# Mutations in an antibody Fv against 7,8-dihydroneopterin aldolase

Target, 7,8-dihydroneopterin aldolase from Saprospirales: MKTRVSIQGLKFFAYHGFYDEERKKGNDFTCDVEVELKSFDSLDDNIYDTVNYEDIYTIVQDEMQQTKKLIETVAYCIMTRIRELENVTAATVKIKKHNPPINGKVEQAVVEMKF

Starting Fv, with VH and VL each numbered sequentially: VH: QVQLPESGPRLVKPSETLSLTCSVSGESVTRRNNAWTWIRQHPGKGLEWIGNIDHKGKTDYSPSLKTRLTISIDTSKNQFYLRLNSATAADTAVYYCARLALFNYQGVLYLIAINVWGQGTTVTVSS VL: DIVMTQSPLSLPVTPGEPASISCRSSQSLVSGLLVSKLDWYLQKPGQSPQLLIYLEYIRRSGVPDRFSGSGSGTYFTLKISRVEAEDVGVYYCMQNVQLPLTFGQGTKVEIK

Folding the sequences together gives this model.
């Protein structure tokens, strides 16, 4: 049996974007993170065998403050840091950019990375 | 905790083969998203990359050593190996095994960093 | 091969003061995800190297925030905001954008 922990709906105003105007104006982003933990055979000491969701939040917050041209780059940087977390065996990161600068009516652009 | 102790003869005679073993503990060498790496450090000098091997046995070798170099892996023993033929005094160094973290995204392999190092073993090539 | 050039090669420091090490690459280290593939390693006296910073600026888990990395595609800086006695050793930059992996010559940091 595999244990998954997620933190979802992390909201940020940030300046990621390929175009100069995006990096000047900024945009709203929503991030979701799900991690898979090592299997364990202990019954009740889970707090030390699980992941601290505050560490996940801090990682996402830090990387959302590092302006990049590509959303994929932000997701990649988040993934490399989540990979360092103790007990994490797999993860999925979604970054959603709201109202992307696309010709047409689009509510969000989504990048999903997983390992 | 992942650990990478190196082992093998500390003294090698010129023209003989330098052979080292890295014993991986704390995780399987078959885990994806890793490569297993040899690096050396000559006396009083900096670091030199030797080569990599992945869990499927695919190797990458330093061009300067390629003609003498074999890196291999034994998944059943959770070990990988360095063989350097025709040793000379120039091969005297501290040898490290290490783990290179990787990331596969949309069929492209990205190198991340050398995130675990062994303690190093000194090999002297001398008569 | 990408040549990595560090400066200075020897850096005497006073505890409590800032320190800065530079690393220049002969080619851009920017990869397809538009990240700079530049690592910093510290080899303390008598120890193996250890990863400090990867992807130019990301501190490895457990590395104190007095260490910071920055740079461009070919010029990179490691800064220590307040040097401590435990920070002595040889600092190496390394590129992993292409094989062969190549290191800088090292910068020896030592107490004055």
């Amino acid at each position: 049996m595999k244990t998954r922990v997620s933190i979802q709906g992390l909201k940020f105003f940030a300046y990621h974007g390929f175009y100069d105007e995006e990096r000047k104006k900024g945009n709203d982003f929503t991030c979701d993170v799900e991690v898979e933990l090592k299997s364990f055979d202990s019954l009740d000491d889970n707090i030390y065998d699980t992941v601290n969701y505050e560490d996940i939040y801090t990682i996402v917050q830090d990387e959302m403050q590092q302006t990049k041209k590509l959303i994929e780059t932000v997701a990649y940087c988040i993934m490399t840091r989540i990979r360092e977390l103790e007990n994490v065996t797999a993860a999925t990161v979604k970054i959603k950019k709201h109202n992307p600068p696309i010709n047409g009516k689009v509510e969000q652009a989504v990048v999903e990375m997983k390992f | 905790q992942v650990q990478l102790p190196e082992s093998g003869p500390r003294l090698v005679k010129p023209s003989e083969t330098l052979s080292l073993t890295c014993s991986v503990s704390g995780e399987s060498v078959t885990r994806r998203n890793n490569a297993w790496t040899w690096i050396r450090q000559h006396p009083g000098k900096g670091l030199e990359w030797i080569g990599n091997i992945d869990h499927k046995g695919k190797t990458d070798y330093s061009p300067s050593l390629k003609t003498r170099l074999t890196i291999s892996i034994d998944t059943s023993k959770n070990q990988f190996y360095l063989r350097l033929n025709s040793a000379t005094a120039a091969d005297t160094a501290v040898y490290y095994c290490a783990r290179l973290a990787l990331f596969n995204y949309q069929g492209v392999l990205y190198l991340i960093a050398i995130n675990v190092w062994g303690q190093g073993t000194t090999v002297t090539v001398s008569s | 091969d990408i040549v990595m050039t560090q400066s200075p090669l020897s850096l005497p420091v006073t505890p409590g003061e800032p320190a800065s090490i530079s690393c220049r690459s002969s080619q851009s280290l920017v990869s397809g995800l538009l990240v700079s593939k530049l690592d910093w390693y510290l080899q303390k006296p008598g120890q193996s190297p250890q990863l400090l910073i990867y992807l130019e600026y990301i501190r490895r888990s457990g590395v104190p925030d007095r260490f910071s990395g920055s740079g461009s595609g070919t010029y990179f800086t490691l800064k220590i905001s307040r040097v401590e006695a435990e920070d002595v050793g040889v600092y190496y930059c390394m590129q992993n954008v292409q094989l062969p992996l190549t290191f800088g010559q090292g910068t020896k940091v030592e107490i004055k």

All structures and binding effects here came from computation, not measurement.

1. Should the Fv carry VL Lys37→Glu, the prediction ran, its affinity would fall steeply. Lys37, in CDR-L1, had only grazed target Tyr76, and the mutant could not be placed reliably on the target. So faint a contact did not explain the cost of reversing the charge, and the parent sequence stayed.

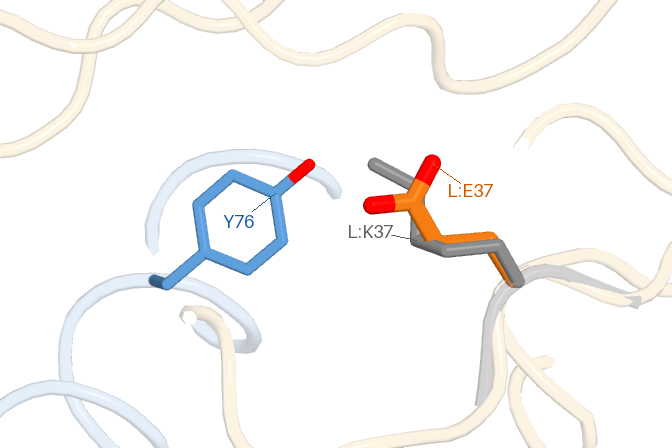
VL Lys37→Glu overlaid on the parent pose near target Tyr76, with the old side chain gray, the new one orange and the target blue. Only one of the repeated predictions is pictured each time, with dashes for its possible hydrogen bonds; the text counts only contacts that most of the models share.

2. What VH Leu102→Thr did, basically, was boost predicted binding. Both residues, in CDR-H3, hydrogen-bonded to target Arg83 through their backbone, so the contacts did not account for the gain. A smaller, polar side chain may simply have sat more comfortably beside the arginine. This mutant became the parent sequence.

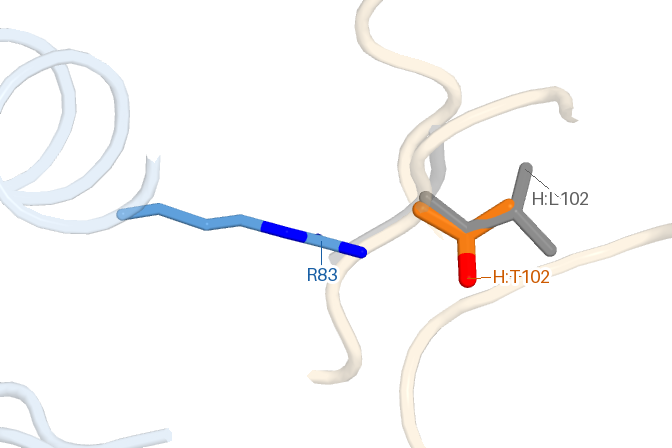
VH Leu102→Thr beside target Arg83.

3. If VH Ala101→Tyr + VL Gly32→Glu were made, binding was predicted to be poorer. In CDR-H3, the tyrosine lay against target Arg83, which alanine had scarcely reached, while the CDR-L1 glutamate just brushed target Leu70. VL Val35 and VL Leu55 gained packing against target Thr73 and Thr80, respectively, but VH Tyr110 came off target Tyr76 and VL Leu34 off target Lys69. The added bulk perhaps shifted the fit, though neither mutation could be blamed individually. Both were dropped.

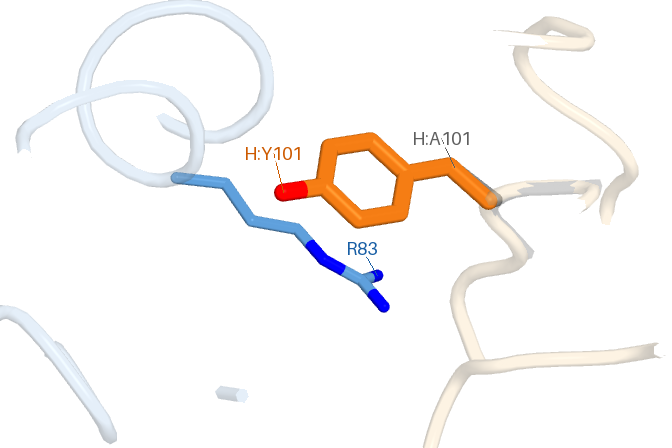
VH Ala101→Tyr beside target Arg83.

4. Within the Fv, the VL Tyr57→Arg change did not appreciably alter predicted affinity. The CDR-L2 tyrosine had hydrogen-bonded to target Glu63 and Lys68 and rested against target Gln66. Arginine formed a salt bridge with Glu63 and a hydrogen bond with Gln66, but brought its positive charge close to Lys68, so attraction and repulsion may have cancelled. Elsewhere, VL Lys37 gained a hydrogen bond to target Tyr76, and the VL Ser61 backbone lost its bond to target Glu84. The parent sequence was retained.

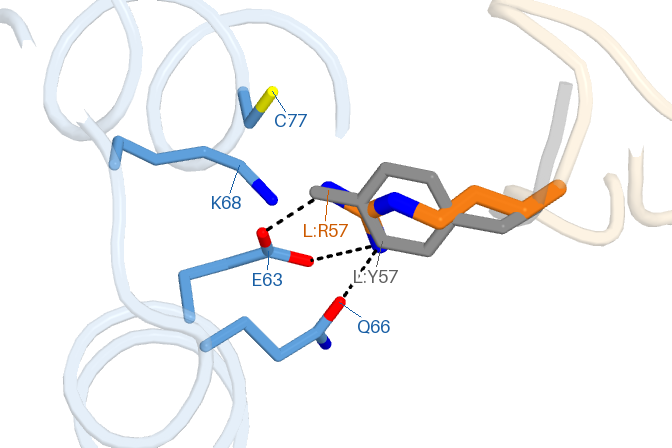
VL Tyr57→Arg among target Glu63, Gln66, Lys68 and Cys77.

5. With VL Ile58→Val, computed binding came out weaker than for the parent sequence. This CDR-L2 isoleucine had spanned Cys77 and Arg81, a turn apart on a target helix; valine, shorter by a carbon, reached only Arg81. Target Glu84 also traded its hydrogen bond with VL Ser61 for one with VH Asn115. Since mutant 4 had tolerated losing the Ser61 bond, the missing nonpolar contact with Cys77 seemed the likelier cause. Isoleucine stayed.

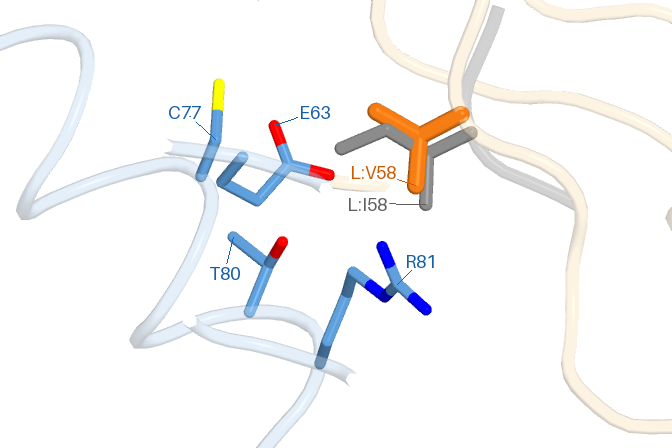
VL Ile58→Val with target Glu63, Cys77, Thr80 and Arg81.

6. Of the two, the parent sequence and the VH Asn34→Gln + VH Leu111→Tyr mutant, neither was the better predicted binder. In CDR-H1, the longer amide gave up Asn34's hydrogen bond to target Arg83, while position 111 in CDR-H3 only skimmed target Tyr76 with either side chain. VH Tyr110 left Tyr76, but VL Lys37 hydrogen-bonded to it and VL Leu55 settled against target Thr80, possibly offsetting the losses. Neither mutation was kept.

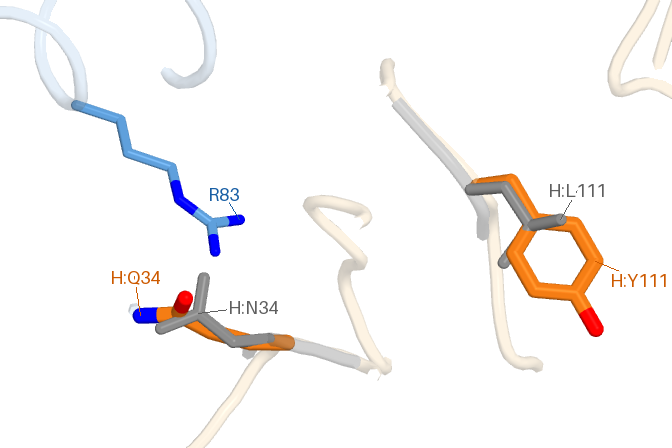
VH Asn34→Gln + VH Leu111→Tyr, shown with target Arg83.

7. Should the Fv carry VH Lys56→Ser + VH Tyr105→Trp + VL Lys37→Glu + VL Tyr57→Arg, its affinity was expected to rise. The larger ring of Trp105, in CDR-H3, kept tyrosine's contact with target Met113 and extended to target Glu112. Arg57 again engaged target Glu63 and Gln66, close to Lys68. VH position 56, in CDR-H2, made no lasting contact before or after, VL position 37 still only grazed target Tyr76, and VL Leu34 lost its packing against target Lys69. No single mutation could take the credit. Notably, Glu37 had been very damaging alone, so its effect apparently depended on the surrounding sequence. All four mutations entered the parent sequence.

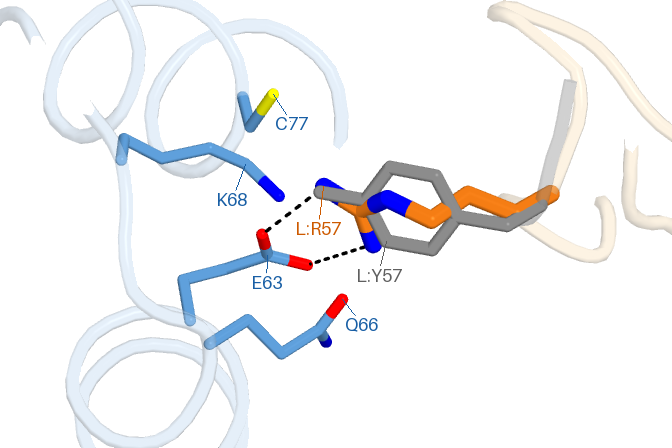
VL Tyr57→Arg in the combined mutant, with target Glu63, Gln66, Lys68 and Cys77.

8. What VH Ala113→Asn + VL Glu56→Ala did was strengthen modelled binding. Neither position, in CDR-H3 and CDR-L2 respectively, touched the target consistently with either side chain. The visible changes were at target Glu84, which gained a hydrogen bond from the framework residue VL Tyr54 and lost a salt bridge with VL Arg60. The benefit was presumably indirect, through loop shape or local charge, and could not be assigned to one mutation. Both were carried forward.

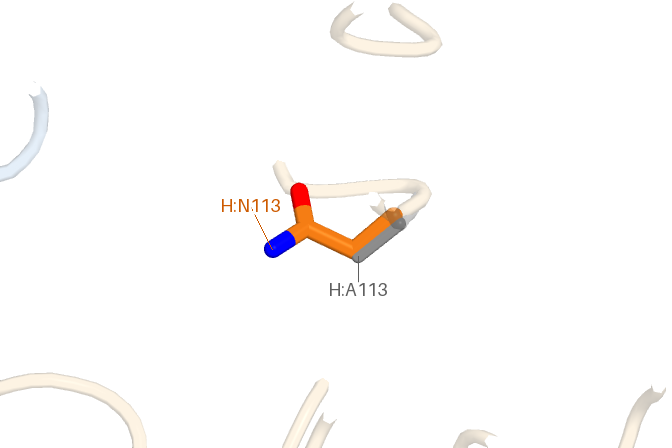
VH Ala113→Asn, with no target residue near enough to be drawn.

9. If VH Asn33→Gln was made, predicted binding remained comparable. This CDR-H1 residue hydrogen-bonded to target Arg83 through its backbone in both forms, which probably explained why side-chain length mattered little. VH Tyr110 slipped off target Tyr76 at no evident cost. The parent sequence kept asparagine.

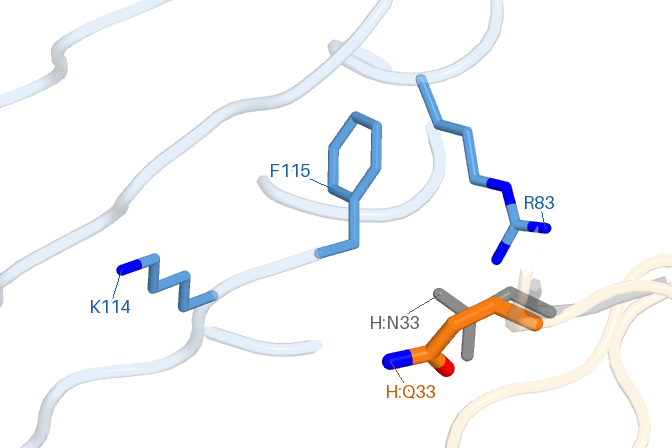
VH Asn33→Gln near target Arg83, Lys114 and Phe115.

10. Within the Fv, the VH Trp105→Tyr + VH Leu111→Tyr change left computed affinity about where it was. In this parent sequence tryptophan lay against target Met113; the restored tyrosine did likewise and also reached target Glu72. Position 111 stayed at the fringe of target Tyr76, and VH Tyr110 again lost hold of that ring. Either aromatic residue seemed adequate at 105, which cast doubt on tryptophan as the sole source of the gain in mutant 7. The pair was not adopted.

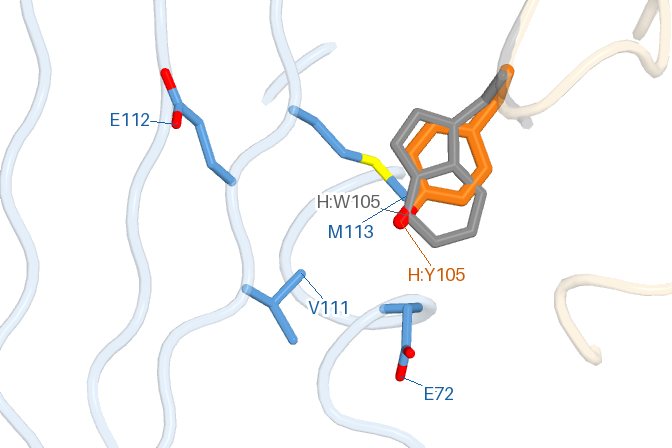
VH Trp105→Tyr with target Glu72, Val111, Glu112 and Met113.

11. With VH Arg31→Lys + VL Ile58→Trp, predicted binding came out weaker than for the parent sequence. Lysine preserved the CDR-H1 arginine's hydrogen bond to the backbone of target Thr89. Tryptophan, like valine earlier, kept target Arg81 but lost Cys77. VL Tyr54 also lost its hydrogen bonds to target Glu84 and the Thr80 backbone, and VH Ile112 lifted off Thr80. In exchange, VH Ala101 met target Arg83, and VH Asn113 and VH Asn115 bonded to Glu84. Although the mutations were not separated, this result and mutant 5 suggested that the site around VL position 58 favored isoleucine's particular shape. The parent sequence stood.

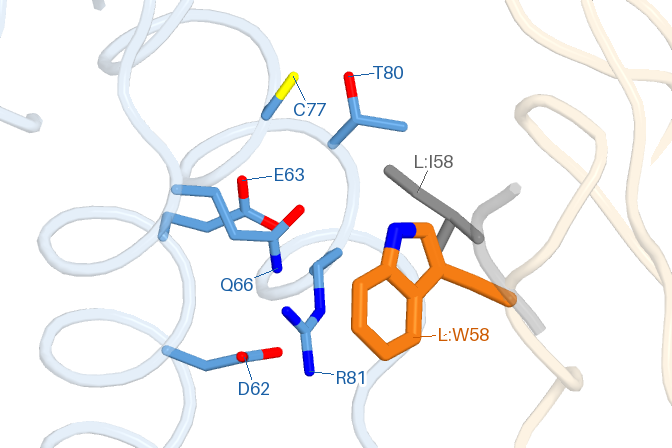
VL Ile58→Trp among target Asp62, Glu63, Gln66, Cys77, Thr80 and Arg81.

12. Between the parent sequence and the VH Leu111→Tyr mutant, neither emerged as the better predicted binder. Tyrosine, like leucine, made only glancing contact with target Tyr76, so its ring and hydroxyl apparently found little to do. Its neighbor VH Tyr110 came away from Tyr76, as in mutants 6 and 10. This isolated test suggested that the accompanying mutations in those mutants had also been roughly neutral. Leucine was retained.

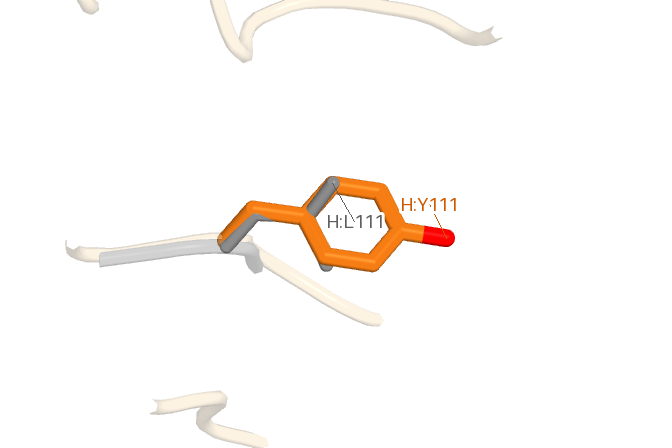
VH Leu111→Tyr, with no target residue within drawing distance.

13. Should the Fv carry VH Asn34→Ser + VH Phe103→His + VL Leu55→Val + VL Arg60→Lys, its affinity was predicted to fall. Phe103, in CDR-H3, had covered target Tyr76, Met79 and Met113; the smaller, more polar histidine lost Met113, which VL Leu33 picked up. In CDR-L2, valine scarcely reached Tyr76, where leucine had packed, and position 60 remained marginal to target Glu84. Ser34 lost the asparagine's hydrogen bond to target Arg83. That bond had seemed dispensable in mutant 6, so thinner hydrophobic packing was the more plausible cause, though no mutation was tested alone. None was kept.

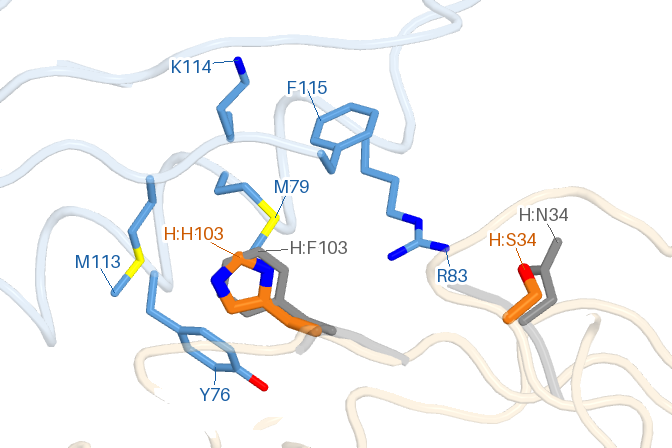
VH Phe103→His + VH Asn34→Ser with target Tyr76, Met79, Arg83, Met113, Lys114 and Phe115.

14. What VH Phe103→Tyr + VL Leu55→Met + VL Arg57→Ser + VL Arg60→Asn did was sharply reduce predicted binding. No trustworthy bound structure emerged, leaving only the old contacts to reason from. Tyrosine would add a hydroxyl where Phe103 had met target Tyr76, Met79 and Met113, and methionine would reshape Leu55's contact with Tyr76. Removing the arginines would forfeit the salt bridge to target Glu63 and a positive charge near target Glu84. Any of these might have contributed, and the parent sequence was unchanged.

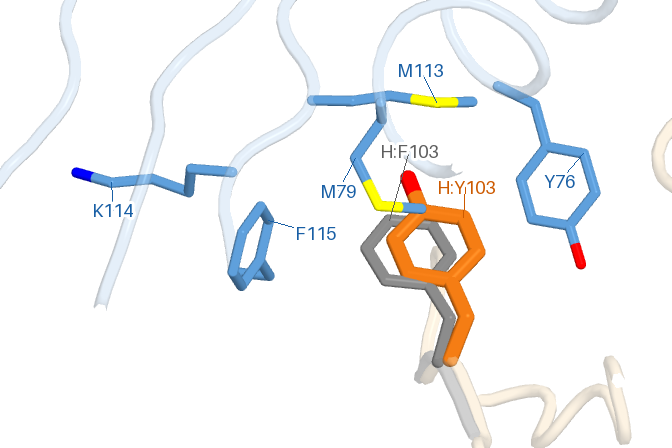
VH Phe103→Tyr overlaid on the parent pose, with target Tyr76, Met79, Met113, Lys114 and Phe115.

The best design overall was mutant 8, which carried VH Lys56→Ser + VH Leu102→Thr + VH Tyr105→Trp + VH Ala113→Asn + VL Lys37→Glu + VL Glu56→Ala + VL Tyr57→Arg. It was predicted to bind far better than the starting Fv, and its interface was modelled with confidence.

Final Fv: VH: QVQLPESGPRLVKPSETLSLTCSVSGESVTRRNNAWTWIRQHPGKGLEWIGNIDHSGKTDYSPSLKTRLTISIDTSKNQFYLRLNSATAADTAVYYCARLATFNWQGVLYLININVWGQGTTVTVSS VL: DIVMTQSPLSLPVTPGEPASISCRSSQSLVSGLLVSELDWYLQKPGQSPQLLIYLARIRRSGVPDRFSGSGSGTYFTLKISRVEAEDVGVYYCMQNVQLPLTFGQGTKVEIK

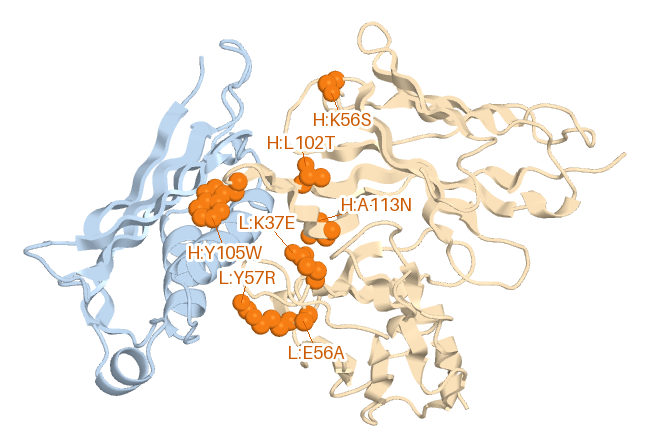
The whole final complex, with the target pale blue, the Fv pale orange and the side chains that differ from the start as orange spheres.

Taken together, the predictions favored close hydrophobic cover of the target helix around Tyr76 and of Met113 on the nearby strand. That meant phenylalanine at VH 103, tyrosine or tryptophan at VH 105, and aliphatic side chains at VH 112 and VL 33, 35 and 55, though several of these were never varied. The clearest packing preference was for isoleucine at VL 58, against target Cys77 and Arg81.

Around that core, the favored design offered polar partners. Target Arg83 bonded to the backbones of VH Asn33 and VH Thr102, where threonine outperformed leucine. VH Arg31 held the backbone of target Thr89, VL Tyr54 and VL Ser61 held target Glu84, and either arginine or tyrosine at VL 57 served target Glu63. VH position 111 and the VH Tyr110 contact appeared to matter little. The predictions argued against shrinking or enlarging VL Ile58, adding bulk at VH 101 and VL 32 together, combinations that replaced both VH Phe103 and VL Leu55, and introducing VL Glu37 alone into the starting Fv.